# Fitting a minibinder to a Bacteroidota ester cyclase

The site on this ester cyclase from Bacteroidota poses a problem of mixed chemistry. Aromatic and aliphatic side chains on its strands offer a greasy surface to cover, but backbone groups and charged residues lie among them and need hydrogen-bond partners or access to water. A binder must bury the former without stranding the latter.

The target sequence, possibly one domain of the protein: MRKLMLFSFVILSVAYMSCNSAEGGMSTTAKKNLEVNTAIMKAYESGDFSKMGDYIAADAVDHGGEKGDIKGLENIVAEMKRYKEMVKDAKVEVVKEMVDDEYVMVWSKTSGTLTMDGMGMKAGDKTNMTGVDVAKFKDGKAVEHWIFMDVAEMNKMMQAMMPSTNSIPGDTILKMPKQ

The starting 68-residue minibinder: MKTKLDKDEIAGKVIKAMLALDGVDFDELTDEHKEFIAKESSASGDPQLISFDAVDEVIEDVKERRRR

The two are predicted to dock like this:
């Protein structure tokens, strides 16, 4: 049990006087937000995006886009589908959930297998990332999303994408993608 | 500017929740603690990164100070 148990022990003395049953827990709103967020995560994992409109607001914004905000349900779902194509057998292992009437925060480990070569990685390589997803809720639907990744894991991944030696003979022309 | 501030606010909520899981109140943090987490998290310039190691170090320092 956590060290807050000693602090909670003092508060428990006050609760006895109030005749409060010790059913302290999430509000009905927070429970619903968590259920909806879990449904989003399960839909992503299974690849069944058909009910995302029940979980995500039509005008929702995802701030986790590589190239900036992803605006609107259709674009968010399209981006989820793109990630599913890049990584097969994706699994989300929840480390912790932190929930209130406005936010669901999920600390998780995401794993999967790459389906394509790129960036010094190969199809079949395993991926593992730790992060915290934050979704803001309104009226039982997600309206905003952020993701925060661990600095150390991101640095390790960026180092793996760089060649260990930079000795490339001759002229090599790298062409950047157009927008 | 506003986009960066919005992300900093939400990152702060994440850090506060992480601290609370280990029984550390955000108000127990010194300015030095907060600066350390911010510096370690923003070293790449990406507001979507948090240094989990820096948060853990601060948690341990708070707990050590309590034991004095």
């Amino acid at each position: 049990m956590r060290k807050l148990m000693l602090f909670s022990f003092v508060i428990l003395s006050v609760a006895y006087m109030s005749c409060n049953s010790a059913e302290g827990g999430m509000s009905t709103t927070a429970k619903k937000n968590l259920e909806v967020n879990t449904a989003i995560m399960k839909a992503y994992e299974s690849g069944d995006f058909s009910k995302m409109g029940d979980y995500i607001a039509a005008d929702a914004v995802d701030h986790g886009g590589e190239k900036g905000d992803i605006k609107g349900l259709e674009n968010i779902v399209a981006e989820m589908k793109r990630y599913k194509e890049m990584v097969k057998d994706a699994k989300v292992e929840v480390v912790k959930e932190m929930v209130d009437d406005e936010y669901v925060m999920v600390w998780s480990k995401t794993s999967g297998t790459l389906t394509m070569d790129g960036m010094g990685m190969k199809a079949g390589d395993k991926t593992n990332m730790t992060g915290v997803d934050v979704a803001k809720f309104k009226d039982g639907k997600a309206v905003e999303h952020w993701i925060f990744m661990d600095v150390a894991e991101m640095n390790k991944m960026m180092q793996a994408m760089m060649p260990s030696t930079n000795s490339i003979p001759g002229d090599t022309i790298l062409k950047m993608p157009k927008q | 500017m506003k986009t960066k501030l919005d992300k900093d606010e939400i990152a702060g909520k994440v850090i506060k929740a992480m601290l609370a899981l280990d029984g550390v109140d955000f108000d127990e943090l010194t300015d030095e603690h907060k600066e350390f987490i911010a510096k370690e998290s923003s070293a790449s310039g990406d507001p979507q990164l948090i240094s989990f190691d820096a948060v853990d170090e601060v948690i341990e320092d708070v707990k050590e100070r309590r034991r004095r």

The binder's first helix lies across the target's strands, touching Met98, Tyr103, Trp107, Val132 and Phe148, among others. Binder loop residues 48 to 50 form backbone hydrogen bonds with target Met149 and Val151, and binder Phe52, in the third helix, rests against target Trp107, Thr130 and Asp150.

All structures and binding effects here are computed predictions, not laboratory measurements. Each step mutates the baseline, the best binder so far, and is compared with it.

## Step 1

Ile10Leu/Phe52Tyr is predicted to diminish binding. In the first helix, Leu10 keeps target Tyr103, Trp146 and Phe148 but lets go of Val134. Binder Tyr52 retains the phenylalanine's contacts and adds hydrogen bonds to the backbone of target Val132 and Phe148. Burying a hydroxyl means stripping away its water, so these bonds may not repay their cost, though either mutation could be responsible.

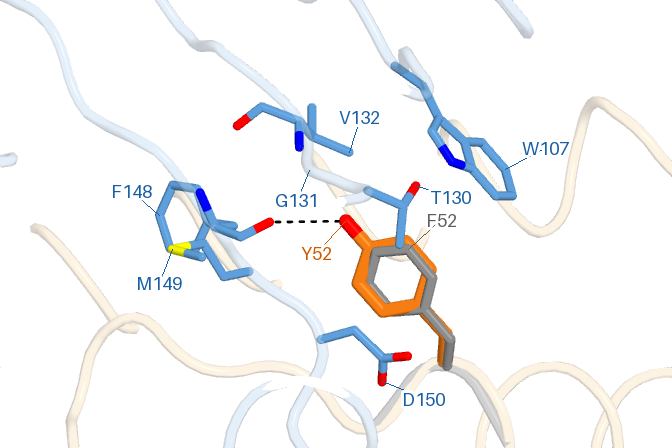
Phe52Tyr near target Trp107, Val132 and Phe148, with the old side chain gray, the new one orange and target residues blue. Throughout, dashed lines are the polar contacts of just the one model drawn; the text follows the consensus of the predictions, so the two can differ.

## Step 2

With Lys7Phe/Leu49Val/Ser51Trp, computed binding goes down. In the binder loop, the shorter Val49 holds target Val151 but no longer reaches Met149 or Met154. Trp51 adds target Leu174, while Phe7 finds no steady partner. Binder Phe52 also loses its backbone hydrogen bond to target Asp150. Reduced hydrophobic cover at position 49 is a plausible cause.

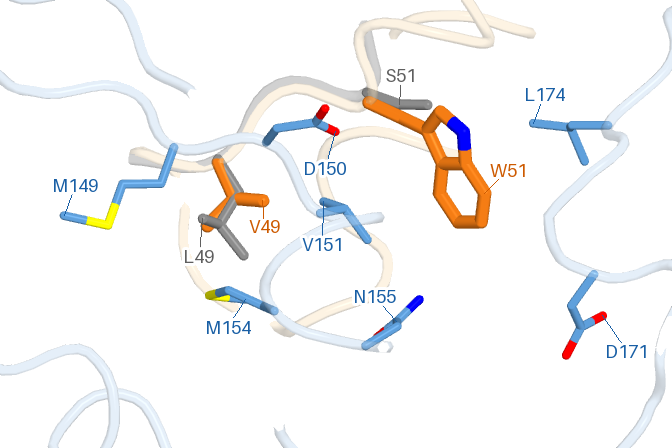
Leu49Val/Ser51Trp beside target Met149, Val151, Met154 and Leu174.

## Step 3

Ile10Met/Gln48Tyr leaves predicted binding about the same, so the baseline stays. Flexible Met10 covers the same hydrophobic patch as isoleucine. In the loop, Tyr48 preserves the backbone hydrogen bond with target Met149 and adds contact with His63 and Phe148, without evident net benefit.

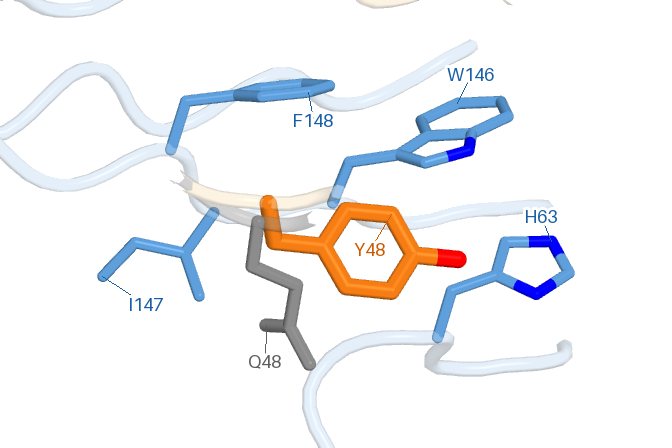
Gln48Tyr near target His63 and Phe148.

## Step 4

Lys13Ser/Glu40Gln comes out behind in the prediction. Lysine's long carbon chain lies against target Tyr103, whereas Ser13 is too short to keep that first-helix contact. Binder Met18 also leaves target Trp107. Gln40, in the second helix, picks up target Leu174, but this and other gains apparently fail to offset the looser packing on the strands.

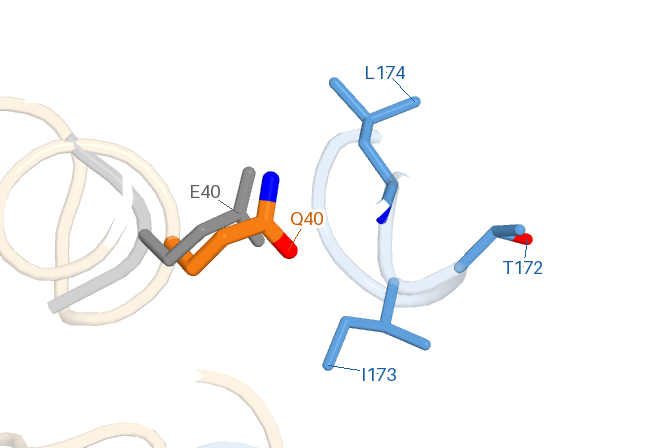
Glu40Gln beside target Thr172, Ile173 and Leu174.

## Step 5

After Ala17Leu/Leu49Tyr, the modelled interface is about as good as before, and neither mutation is kept. Leu17 extends the first helix's reach from target Met98 to Lys96 and Glu97. Tyr49 covers target Met149, Val151 and Met154 just as leucine does, suggesting that this patch accepts a ring.

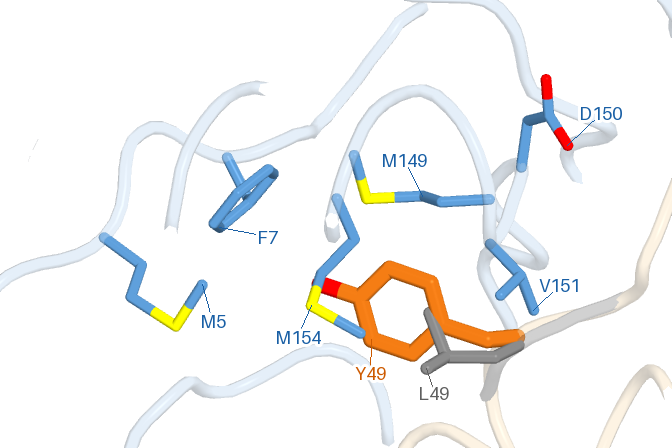
Leu49Tyr against target Met149, Val151 and Met154.

## Step 6

Ser44Thr/Gln48Gly is predicted to boost binding, and it becomes the baseline. Both positions lie in the binder loop. Thr44 only grazes target Asn155, and Gly48 keeps the backbone hydrogen bond with Met149, which needs no side chain. The contacts do not explain the gain; glycine's conformational freedom may let the loop settle more comfortably.

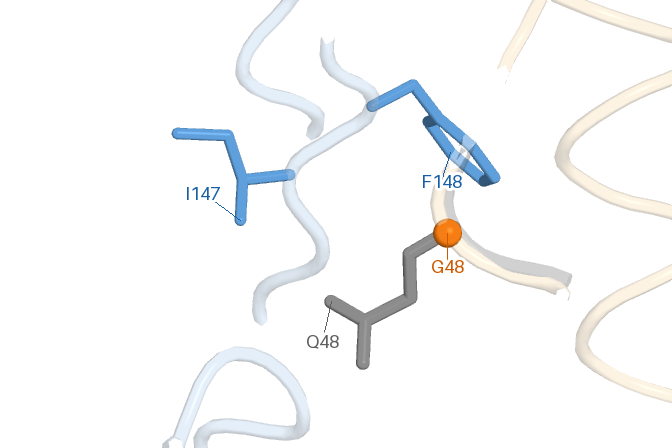
Gln48Gly beside target Ile147 and Phe148.

## Step 7

Glu32Leu/Phe52Tyr is expected to reduce affinity sharply. No reliable bound arrangement emerges, so new contacts cannot be read. Glu32, in the second helix, has no steady target partner in the baseline, whereas Phe52 nestles against target Trp107, Thr130, Gly131 and Asp150. Tyr52 also features in the setback of step 1, making its hydroxyl a suspect.

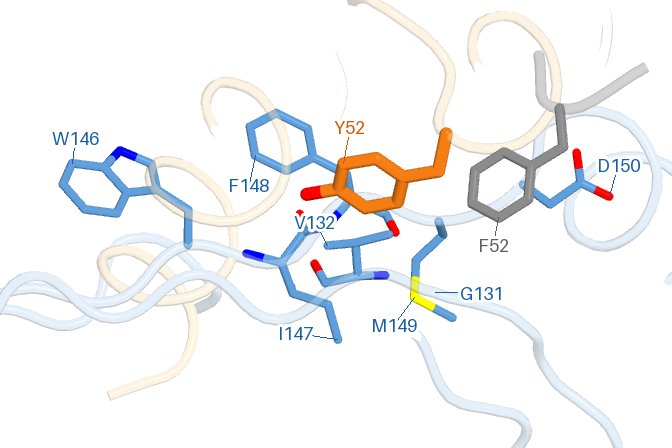
Phe52Tyr laid onto the baseline's pose, near target Gly131, Val132 and Asp150.

## Step 8

With Lys7Arg/Ile10Phe/Ile50Ala, computed binding goes down steeply, and the binder cannot be placed with confidence. In the baseline, binder Lys7 touches target Trp146, while Ile10 and Ile50 both contact Phe148. A rigid ring at position 10 might crowd this aromatic patch, and alanine at 50 might leave a gap beneath the hydrogen-bonded loop.

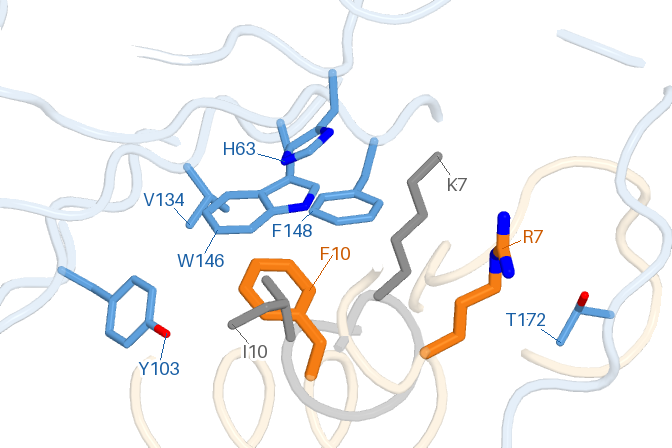
Lys7Arg/Ile10Phe with target Tyr103, Trp146 and Phe148.

## Step 9

The modelled interface deteriorates with Ser51His/Ala54Tyr. His51 keeps serine's contact with target Val151. In the third helix, Tyr54 goes beyond alanine's light touch on target Leu174, packing against it and Ile173 and hydrogen bonding to the Thr172 backbone. However, the binder shifts, and its Leu49 leaves target Met149. The added bulk may win peripheral contacts at the expense of central ones.

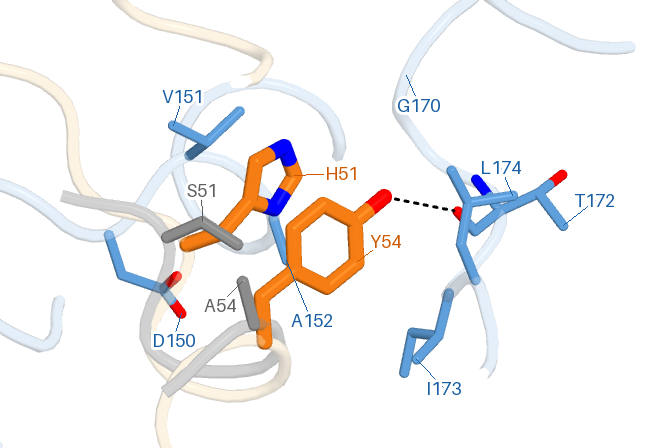
Ser51His/Ala54Tyr near target Val151, Thr172, Ile173 and Leu174.

## Step 10

Lys13Arg/Leu49Tyr makes little difference to predicted affinity and is set aside. Arg13 keeps target Tyr103 but drops Met105, and Tyr49 again matches leucine's contacts. Binder Phe52 loses its backbone hydrogen bond to target Asp150, so that bond alone seems not to be decisive.

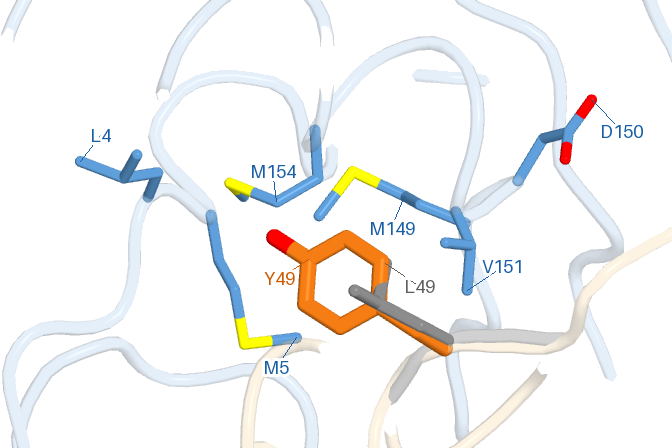
Leu49Tyr among target Met149, Val151 and Met154.

## Step 11

Ile10Pro/Glu40Val comes out ahead in the prediction and is carried forward. The binder shifts, with Pro10 keeping target Trp146 and Phe148 but releasing Tyr103 and Val134. Proline is often tolerated near the start of a helix, and its ring stacks well on aromatics. Val40 replaces a charge with a nonpolar group that brushes target Val151 and Leu174. Either change could help, despite the smaller footprint at position 10.

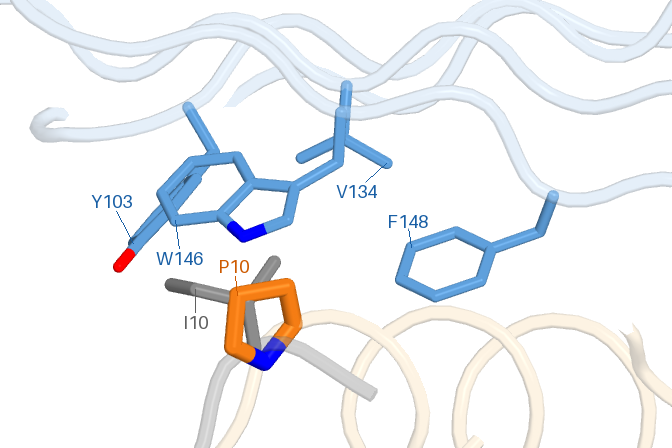
Ile10Pro with target Tyr103, Val134, Trp146 and Phe148.

## Step 12

Ala11Ile/Val55Leu/Glu57Ala is expected to reduce affinity. In the third helix, Ala57 gives up glutamate's salt bridge with target Lys175 and merely brushes Met176, while Leu55, like valine, has no steady partner. Ile11 keeps the first helix's contact with target Phe148, but the binder moves and its Ser51 leaves target Val151. The lost charge pair or crowding at position 11 could account for the decline.

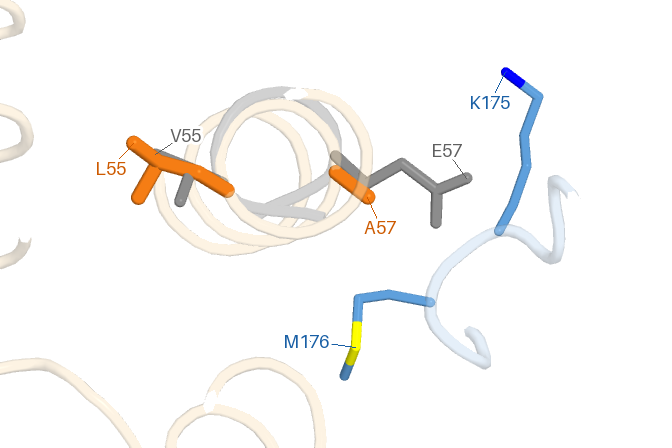
Val55Leu/Glu57Ala near target Lys175 and Met176.

## Step 13

Asp46Asn/Leu49Lys falls far behind in the prediction. In the loop, neutral Asn46 forfeits aspartate's salt bridge with target Arg2 and only skims the stretch around Gly65. Lys49 keeps target Val151 and Met154 but loses Met149, and brings a charge to a greasy patch. Both changes look unfavorable, and a new backbone hydrogen bond from binder Gly48 to target Ile147 does not rescue them.

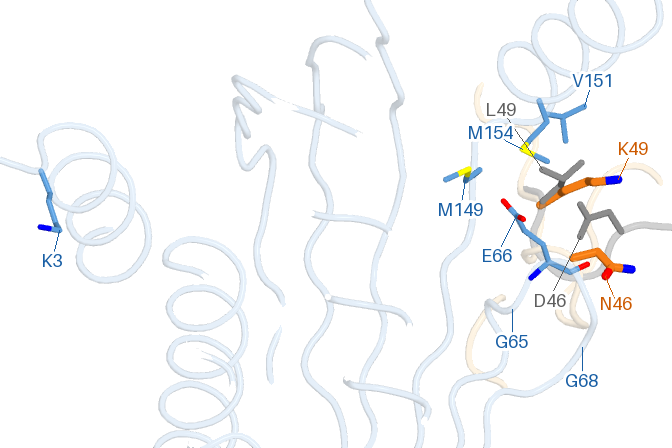
Asp46Asn/Leu49Lys with target Gly65, Met149, Val151 and Met154.

## Step 14

Computed binding holds roughly level with Leu21Glu/Phe36Trp, leaving the baseline in place. In the first helix, Glu21 gains a salt bridge with target Lys96 but abandons Trp107. In the second, Trp36 widens phenylalanine's contact with target Lys175 and Met176 to include Leu174 and Pro177. Gains and losses may cancel.

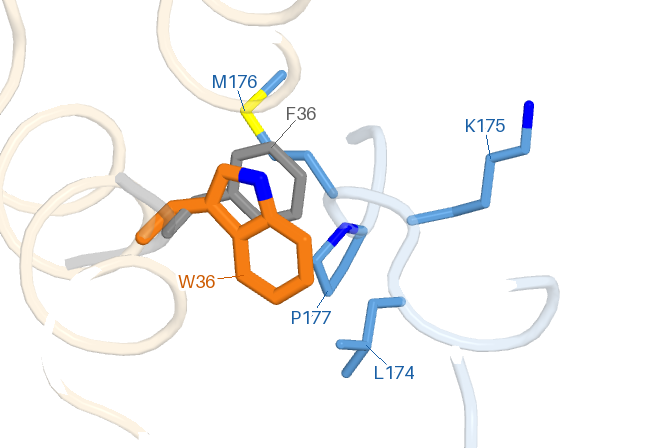
Phe36Trp against target Leu174, Lys175, Met176 and Pro177.

## Step 15

Ala17Leu/Leu21His/Phe36Trp is expected to enhance affinity, and it becomes the baseline. Leu17 trades target Met98 for Lys96 and Met105. His21 keeps target Lys96 and Trp107 and adds Val95, its polar ring plausibly suiting this mixed surface. Trp36 spreads over the target loop as in step 14. The difference from that step therefore points to positions 17 and 21, although Trp36 may still contribute.

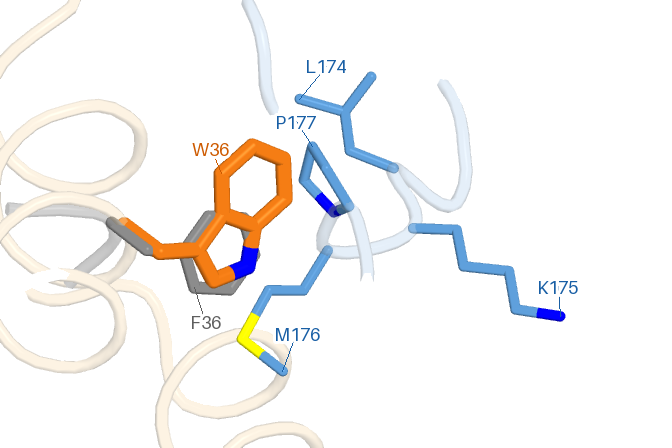
Phe36Trp alongside the target loop from Leu174 to Pro177.

## Step 16

The modelled interface deteriorates markedly with Phe52Leu/Glu64Tyr. Leu52 keeps target Thr130 and Asp150 but loses Met149, suggesting that it fills the space less well than a flat ring. Farther along the third helix, Tyr64 gives up glutamate's salt bridge with target Lys178 and finds no replacement. The two effects cannot be separated.

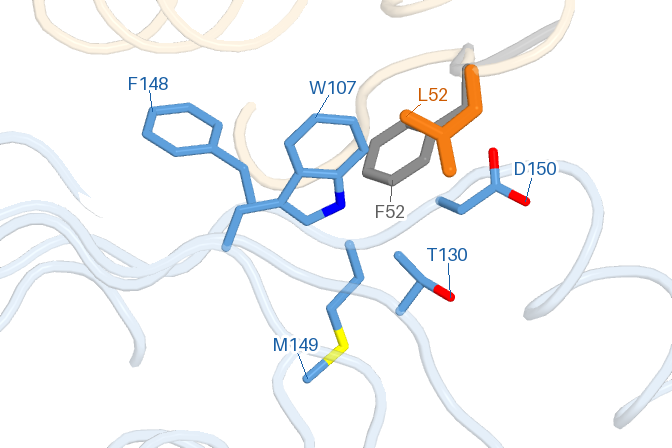
Phe52Leu near target Thr130, Met149 and Asp150.

## Step 17

Lys13Leu/Ala43Met/Leu49Tyr is predicted to diminish binding. Leu13 preserves lysine's contacts with target Tyr103 and Met105, and Met43, in the second helix, just reaches Phe148. This time Tyr49 misses target Met149, as does binder Phe52, and binder Asp46 approaches the like-charged target Asp69. Since Tyr49 appears tolerated in steps 5 and 10, the combination may be unseating the loop.

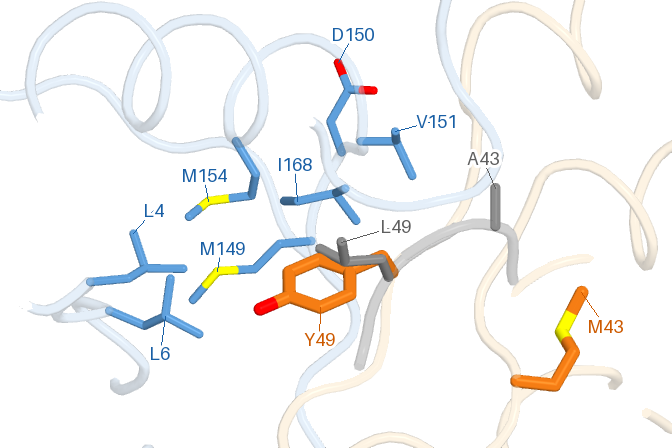
Ala43Met/Leu49Tyr with target Met149, Val151 and Met154.

## Step 18

With Lys13Ala/Leu17Pro/Asp46Ser, computed binding goes down by a wide margin. Ala13 retains target Tyr103 and Met105, Pro17 adds Met98 and Trp107, and Ser46, replacing a lightly engaged aspartate, hydrogen bonds to the His63 and Gly65 backbone. Yet binder Leu49 leaves target Val151, and binder Ile50 leaves target Phe148. Unlike Pro10, Pro17 sits well inside the first helix, where it may distort the backbone and disturb the fit.

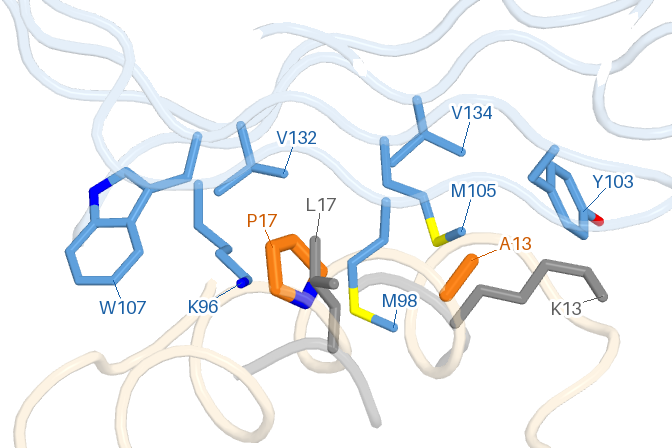
Lys13Ala/Leu17Pro facing target Lys96, Met98, Tyr103, Met105 and Trp107.

## The resulting binder

The best design is the baseline from step 15, carrying Ile10Pro/Ala17Leu/Leu21His/Phe36Trp/Glu40Val/Ser44Thr/Gln48Gly. Its interface is modelled with confidence, and it comes out far ahead of the starting binder in the prediction.

Its sequence: MKTKLDKDEPAGKVIKLMLAHDGVDFDELTDEHKEWIAKVSSATGDPGLISFDAVDEVIEDVKERRRR

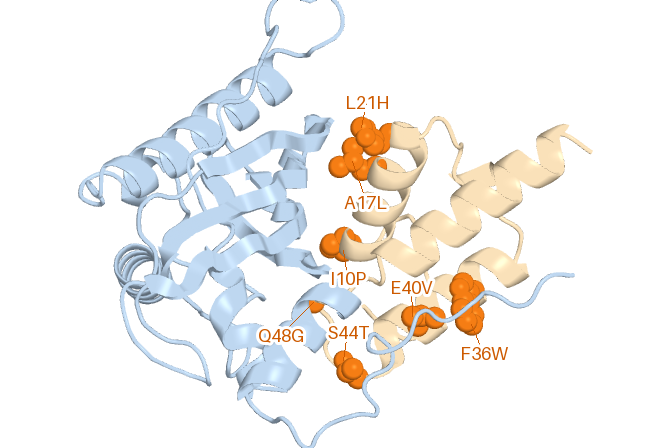
The final complex, with the target pale blue, the binder pale orange and side chains that differ from the start as orange spheres.

## What this target wants

The predictions favor a binder loop that hydrogen bonds through its backbone to target Met149 and Val151. Glycine suits binder position 48, while 49 and 50 call for substantial hydrophobic side chains, with Leu49 covering target Met149, Val151 and Met154 and Ile50 meeting Phe148. Phenylalanine is the best-supported choice at binder position 52.

Along the first helix, the models favor compact nonpolar residues at 10, 11 and 14 against target Phe148, a long side chain at 13 against Tyr103, and Leu17 with His21 near Lys96. On the target's 174 to 178 loop, the preferred design places Trp36 and Val40, with acidic residues at 57 and 64 near the lysines.

The changes to avoid are those that accompany weaker predicted binding: replacing Phe52, shortening or charging position 49, shrinking Ile50, enlarging Ser51, removing salt bridges and putting proline in mid-helix. Because every step combines mutations, these preferences remain inferences, but the predictions repeatedly favor keeping the central loop seated over adding contacts around it.